Editing an antibody Fv against a MafI family immunity protein

Target, a MafI family immunity protein from Pseudomonadota: MSNFDVIESLFSELAIAAGSELSESERAEIQSFIDVGEYGVALETAVDIYAEEKKIPSAEVVTLIEKLALEMSMEPESVLRRFAA

Starting Fv, numbered sequentially along each chain: VH: DVQLQESGPSLVKPSQTLSLTCSVTGDSVDDDFWSWIRKFPGNRLEYMGYVFFPILEYYNPSLKSRISITRDTSKNQYYLDLNSVTTEDTATYYCANYSGRYWGQGTLVTVSA VL: DIVLTQSPATLSVTPGNSVSLSCRASQSVDIMLHWYQQKSHESPRLLIKYAKTSVSGIPSRFSGSGSGTDFTLSINSVETEDFGMYFCQQFDALDLTFGGGTKLEIK

Here is the predicted structure of the unmutated complex.
Amino acid sequence: MSNFDVIESLFSELAIAAGSELSESERAEIQSFIDVGEYGVALETAVDIYAEEKKIPSAEVVTLIEKLALEMSMEPESVLRRFAA
Amino acid sequence: DVQLQESGPSLVKPSQTLSLTCSVTGDSVDDDFWSWIRKFPGNRLEYMGYVFFPILEYYNPSLKSRISITRDTSKNQYYLDLNSVTTEDTATYYCANYSGRYWGQGTLVTVSA
Amino acid sequence: DIVLTQSPATLSVTPGNSVSLSCRASQSVDIMLHWYQQKSHESPRLLIKYAKTSVSGIPSRFSGSGSGTDFTLSINSVETEDFGMYFCQQFDALDLTFGGGTKLEIK
Repeated sequence: MSNFDVIESLFSELAIAAGSELSESERAEIQSFIDVGEYGVALETAVDIYAEEKKIPSAEVVTLIEKLALEMSMEPESVLRRFAA
Repeated sequence: DVQLQESGPSLVKPSQTLSLTCSVTGDSVDDDFWSWIRKFPGNRLEYMGYVFFPILEYYNPSLKSRISITRDTSKNQYYLDLNSVTTEDTATYYCANYSGRYWGQGTLVTVSA
Repeated sequence: DIVLTQSPATLSVTPGNSVSLSCRASQSVDIMLHWYQQKSHESPRLLIKYAKTSVSGIPSRFSGSGSGTDFTLSINSVETEDFGMYFCQQFDALDLTFGGGTKLEIK
């Protein structure tokens, strides 16, 4: 599997794990960045939505965010600290 | 530099609530995922839970009905409350951040009649 | 529950020799696994994060490998300050657990 295939698979798992916590428009916003290959922006957008909307991520969502950060060579700790925004 | 320090009682009676404090310096209790871990006699470690305040939390399913992790932002502290303790809760308790980079020194709590 | 089985339980080694410590998970934890060292009367110290990523301030003789269910911590040329307990810890979404530990001791 290519790195892009792995990243997109993880985003698909994230969408499933997030479930109804994300609205249709929020999922579409994240997906729009995925579709144009802006994966880092997509991930940061997902975390920012949780933080701004005061949504409670499950442990599974948190873990998938970490996995995505690693696949994109982003520091997981820096991505997770965005929940404080 | 980030430092963590546990404080609280060293002896608790069965059926009481075990309450511990972690004092955080060098970071804000509002800016990381903060956790409690304990080590039983015999060197077995157990992850008790973490919280990214005010709303993100994970509790070990084995402790879910008995545990809470809370904070006081003005003191830059977070807390462990473990209800209805038994002698099996005797352990060294550590506060730590989620990544495992920062740990307190640990505090031994004995549960005994 | 995800069970982490560390082997061997005790490993005796002469300083200067290299060793490998095993951690096996009962189901896949992907790369969501940390390694810790704990010496007597000290707090755990993070050695390796996310199965293989180095941690600042940790000697380069420590390295990690593996993914899924089979993980290894390698210590090249063990030094006397390396003796103590070693734990793996997984943090896959449904569970956060530690292995039972491996005691590294002088032969």

Every structure and outcome here comes from computational prediction, not measurement.

Round 1 makes heavy-chain F52W, and predicted affinity is lower than for the starting design. This CDR-H2 position lies against target F83 and A84 with either ring. Since the partners are the same, the larger tryptophan may simply fit less comfortably. The start remains the parent.

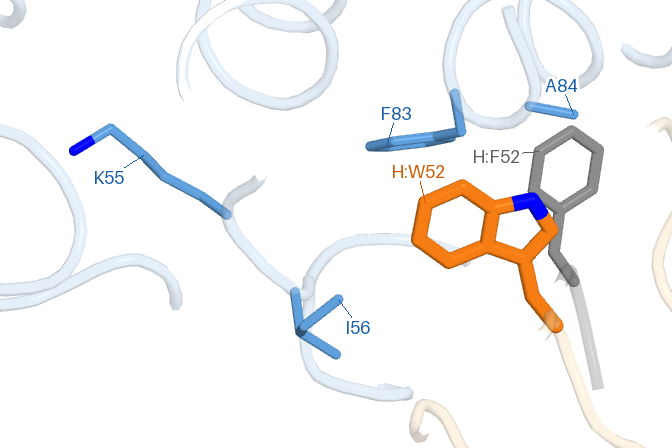
Heavy-chain F52W near target F83 and A84, with the old side chain gray, the new one orange and target residues blue. Here and below, any dashes link polar atoms that lie close in one sampled model; only those that persist from model to model count as bonds in the text.

Round 2 combines heavy-chain S99G with light-chain Y50V and comes out far behind in the prediction. In the parent, S99 of CDR-H3 rests on target E77, while Y50 of CDR-L2 hydrogen-bonds to target E66 and covers E66, L70 and P76. The variant cannot be placed reliably on the target. Valine lacks tyrosine's reach and hydroxyl, and glycine may loosen its loop, so either could be responsible. Both are dropped.

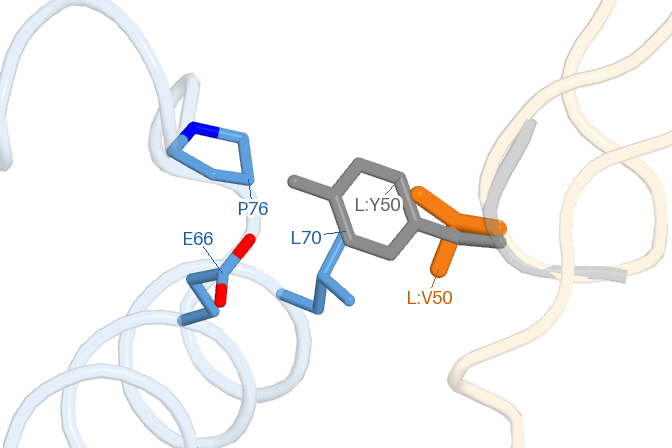
Light-chain Y50V overlaid on the parent's pose, with target E66, L70 and P76.

In round 3, heavy-chain I55D with light-chain F91R improves predicted binding. In CDR-L3, F91 only grazes target T63 and E66, whereas arginine forms a salt bridge with E66. Position 55 in CDR-H2 stays marginal, brushing target I56. Elsewhere, light-chain D30 loses its salt bridge to target K67 and sits near the like-charged E71. The new ion pair is the likeliest source of the gain, though the edits are not separated. This design becomes the parent.

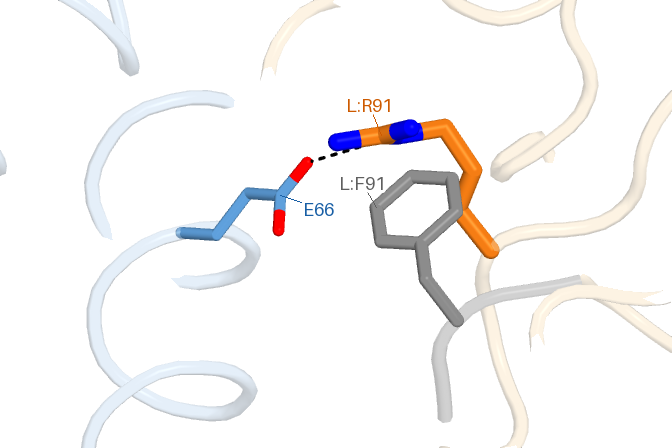
Light-chain F91R with target E66.

Round 4, light-chain M32L/R91Q, is inferior by the score. M32 in CDR-L1 lies across target E66 and K67, but leucine keeps only K67. Glutamine reduces the salt bridge with E66 to a neutral hydrogen bond, and light-chain Y50 no longer leans on that glutamate. Both edits plausibly loosen the hold on E66, and neither is kept.

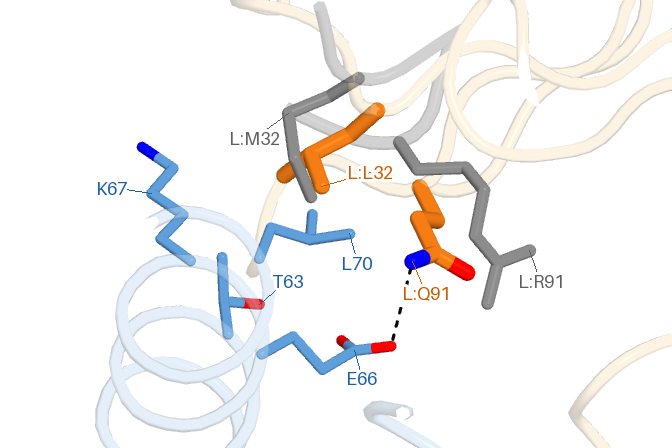
Light-chain M32L/R91Q with target T63, E66, K67 and L70.

Round 5 pairs heavy-chain L56I with light-chain L94P, and predicted affinity is higher. In CDR-H2, isoleucine keeps leucine's contact with target P57 and trades S58 for F83, a better partner for a hydrocarbon side chain. Proline in CDR-L3 meets target A59 and E60 just as leucine does, and may stiffen the loop. Heavy-chain Y98 also gains contact with target V62, and light-chain D92 with K67. Either edit could account for the improvement, and both pass into the new parent.

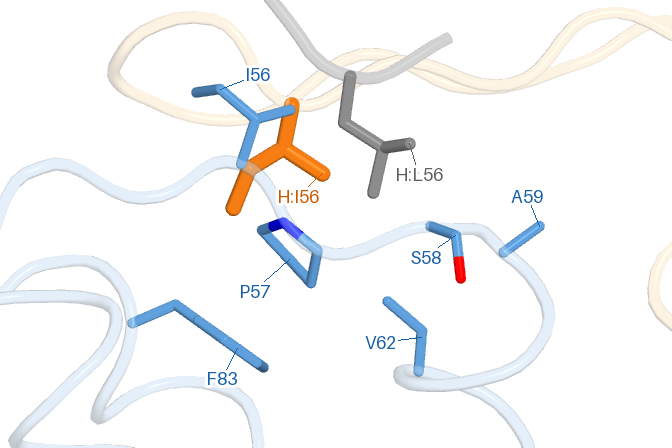
Heavy-chain L56I with target P57, S58 and F83.

With heavy-chain D32H/Y98H in round 6, predicted binding is essentially unchanged. D32 in CDR-H1 forms a salt bridge with target R81 but lies close to the acidic E77, and histidine instead hydrogen-bonds to E77. In CDR-H3, Y98 touches target V62 and L80 and hydrogen-bonds to E66, while H98 finds no stable partner. The salt bridges from heavy-chain D27 to target R81 and light-chain K49 to target E75 also go. Relief of repulsion may offset some of this, but the contacts do not fully explain the tie. The parent stays.

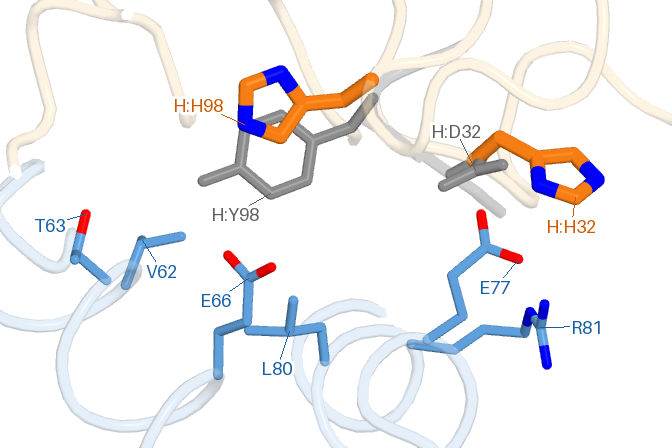
Heavy-chain D32H/Y98H with target V62, E66, E77, L80 and R81.

Round 7, heavy-chain F53M/Y58F in CDR-H2, finishes level in the prediction. Position 53 only skims target F83 with either side chain, and phenylalanine sits on target A59 as tyrosine does, suggesting that the hydroxyl adds little. Heavy-chain D55 settles against target I56, while heavy-chain I56 loses target F83. Neither edit is carried forward.

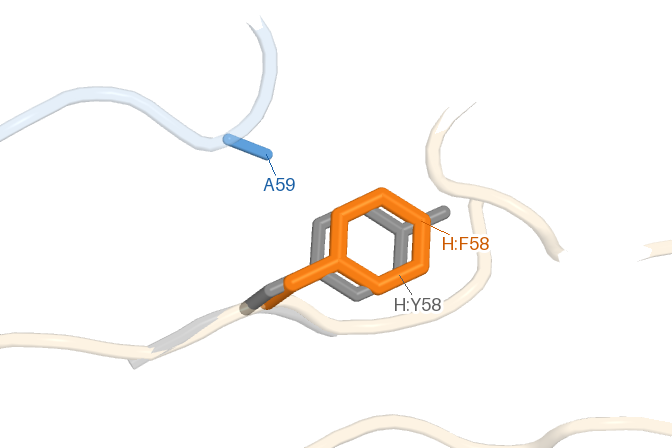
Heavy-chain Y58F with target A59.

Light-chain D30S, in round 8, leaves predicted affinity about where it is. Serine takes a negative charge in CDR-L1 away from target E71 but makes no lasting contact of its own. The repulsion seems to cost little, perhaps because water screens it. The parent keeps D30.

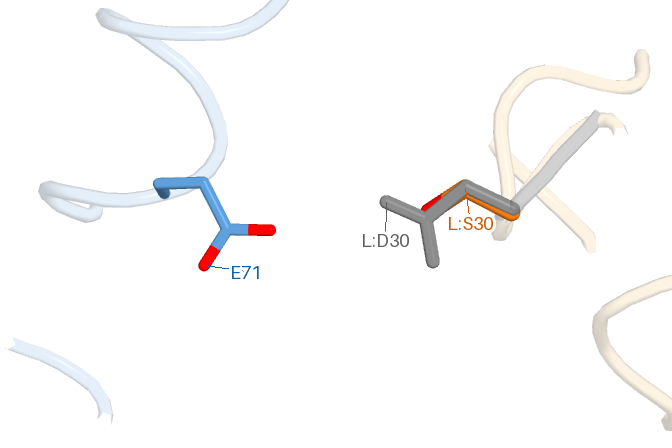
Light-chain D30S with target E71.

Round 9 tries heavy-chain F52M, which comes out ahead in the prediction. Methionine meets the same target F83 and A84 as phenylalanine. Nearby, heavy-chain D55 closes onto target I56, while light-chain D92 loses some contact with target K67. Taken with round 1, this suggests that a slim, flexible hydrophobic side chain fits the end of this target helix better than a bulky ring. The variant is the new parent.

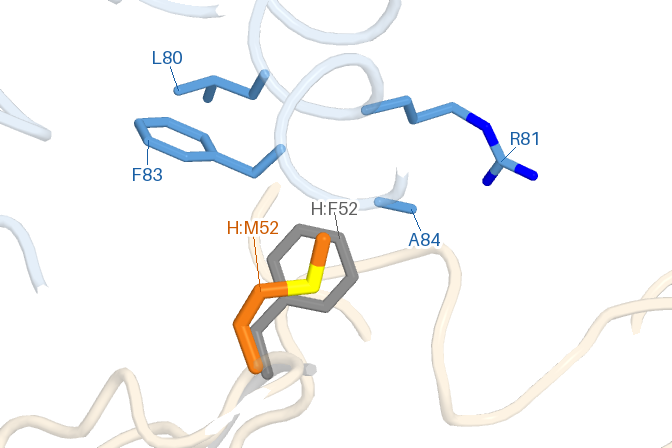
Heavy-chain F52M with target L80, R81, F83 and A84.

In round 10, heavy-chain D31N/Y58F is neither superior nor inferior by the score. Position 31 in CDR-H1 hydrogen-bonds to target R81 through the backbone, so the bond survives the loss of charge. F58 again preserves the contact with target A59. The parent is retained.

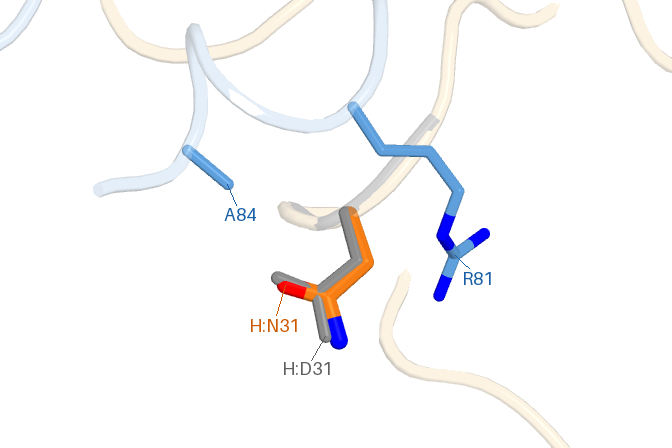
Heavy-chain D31N with target R81 and A84.

Predicted binding is reduced in round 11, which joins heavy-chain Y58K to light-chain Y50R. Lysine still reaches target A59. Arginine forms a salt bridge with target E71, touches L70 and hydrogen-bonds to its backbone, but gives up tyrosine's hold on E66 and P76. Heavy-chain M52 also loses target A84. The new charge pair may be poor compensation for the ring, although K58 could share the blame. Both edits are discarded.

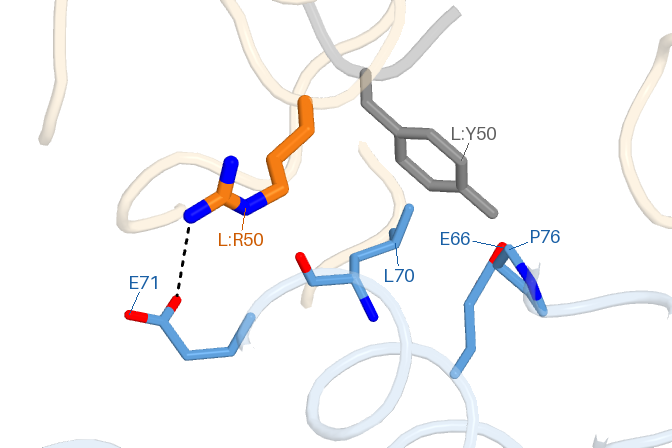
Light-chain Y50R with target E66, L70, E71 and P76.

Round 12, heavy-chain I56Q with light-chain Y50K, has lower predicted affinity. Glutamine leaves target P57 and F83 and touches target I56 instead. Lysine, like arginine before it, keeps L70 and bonds to its backbone but abandons E66 and P76. Heavy-chain M52 again slips off target A84. Both edits put flexible polar groups on partly nonpolar surface, which probably costs packing. The parent stands.

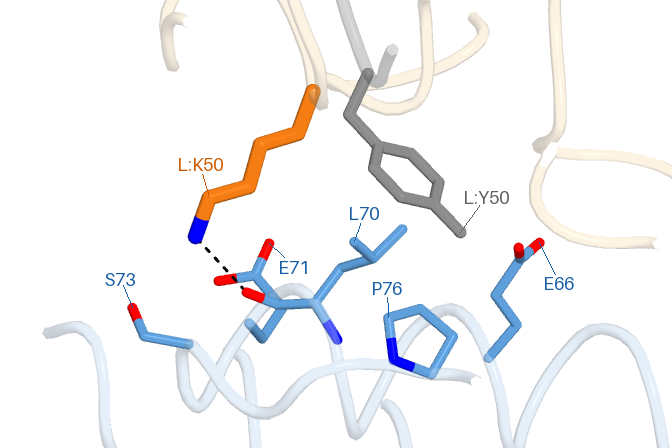
Light-chain Y50K with target E66, L70, E71 and P76.

Heavy-chain Y58L/N97Y falls behind in the prediction in round 13. Leucine retains target A59, and position 97 in CDR-H3 merely shifts from grazing target E77 to grazing R81. The clearer changes are indirect: light-chain R91 loses its salt bridge to target E66 and light-chain Y50 stops resting on it, although light-chain D30 regains target K67. The disturbance at E66 may explain the decline, but it cannot be assigned to one edit. Neither is adopted.

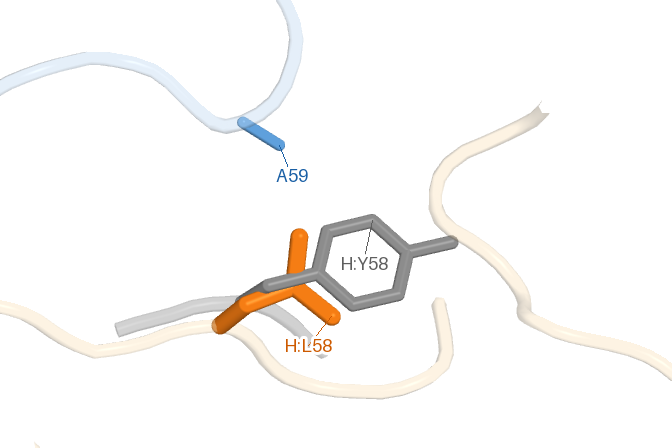
Heavy-chain Y58L with target A59.

Round 14 brings heavy-chain Y98E with light-chain M32N, and predicted binding is reduced. Y98 hydrogen-bonds to target E66 and lies on L80, whereas glutamate loses both and puts a negative charge beside E66. The short, polar N32 only skims target K67 and L70, where methionine spans E66 and K67. Histidine at 98 is tolerated in round 6, albeit alongside another edit, so repulsion or the loss of M32 may matter more than the missing tyrosine. The parent is kept.

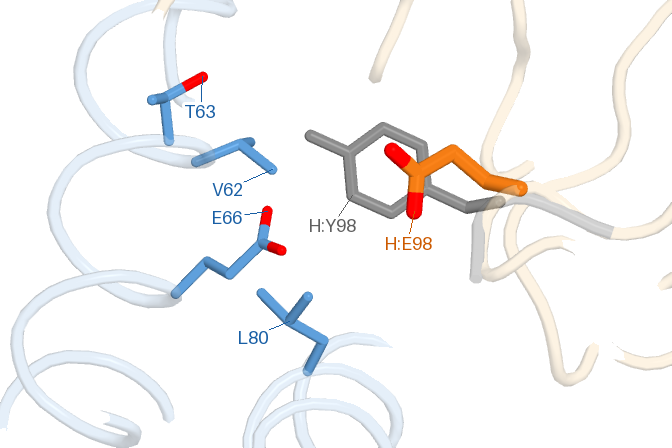
Heavy-chain Y98E with target V62, T63, E66 and L80.

For heavy-chain D55E in round 15, predicted affinity is much the same. Aspartate rests on target I56, and the longer glutamate hardly reaches it, suggesting that this peripheral contact contributes little. D55 stays.

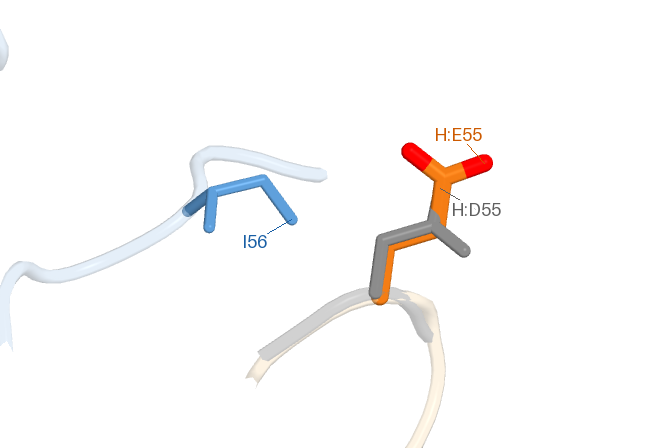
Heavy-chain D55E with target I56.

Round 16, heavy-chain D31K, ties with the parent in the prediction. The backbone hydrogen bond to target R81 survives even a charge reversal, although neighboring heavy-chain D32 loses its salt bridge to R81. The side chain at 31 appears to matter little, and the edit is not taken up.

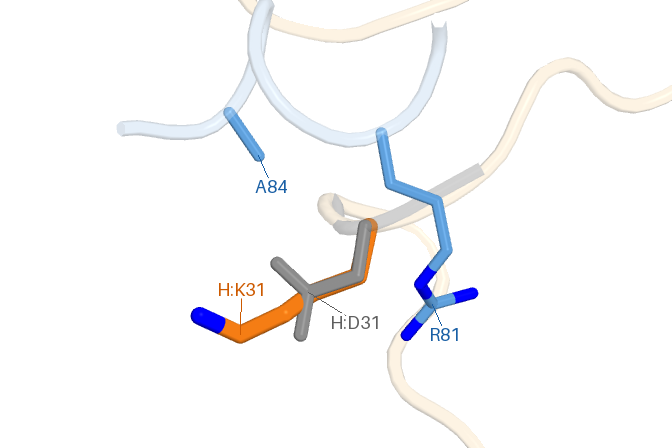
Heavy-chain D31K with target R81 and A84.

The best design is the parent from round 9, carrying heavy-chain F52M/I55D/L56I and light-chain F91R/L94P. Its interface is confidently modelled, and its predicted affinity is far higher than at the start.

Final Fv: VH: DVQLQESGPSLVKPSQTLSLTCSVTGDSVDDDFWSWIRKFPGNRLEYMGYVMFPDIEYYNPSLKSRISITRDTSKNQYYLDLNSVTTEDTATYYCANYSGRYWGQGTLVTVSA VL: DIVLTQSPATLSVTPGNSVSLSCRASQSVDIMLHWYQQKSHESPRLLIKYAKTSVSGIPSRFSGSGSGTDFTLSINSVETEDFGMYFCQQRDAPDLTFGGGTKLEIK

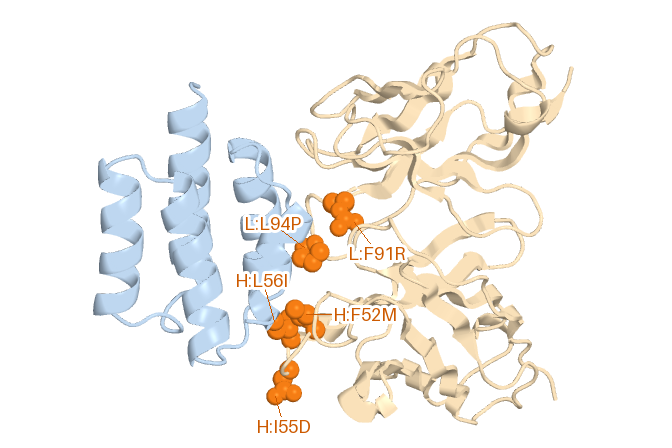
The final complex, with the target pale blue, the Fv pale orange and side chains that differ from the start as orange spheres.

The predictions favor a binder that surrounds target E66, with a positive charge at light-chain 91, tyrosine hydroxyls at light-chain 50 and heavy-chain 98, and methionine at light-chain 32. The Y50 ring also covers target L70 and P76. On the nonpolar surface around target F83, A84 and P57, they favor moderate hydrophobic side chains, M52 and I56 of the heavy chain, alongside heavy-chain F33. Light-chain P94 sits on target A59, though its benefit is not isolated. Further salt bridges link heavy-chain D27 and D32 to target R81, and light-chain K49 and D92 to target E75 and K67, respectively.

Heavy-chain 31, 53 and 55 and light-chain 30 look permissive, and heavy-chain 58 accepts tyrosine or phenylalanine. The predictions argue against tryptophan at heavy-chain 52 and, on the evidence of paired edits, against replacing light-chain Y50 or M32, neutralizing light-chain R91, making heavy-chain 56 polar or placing an acid beside target E66.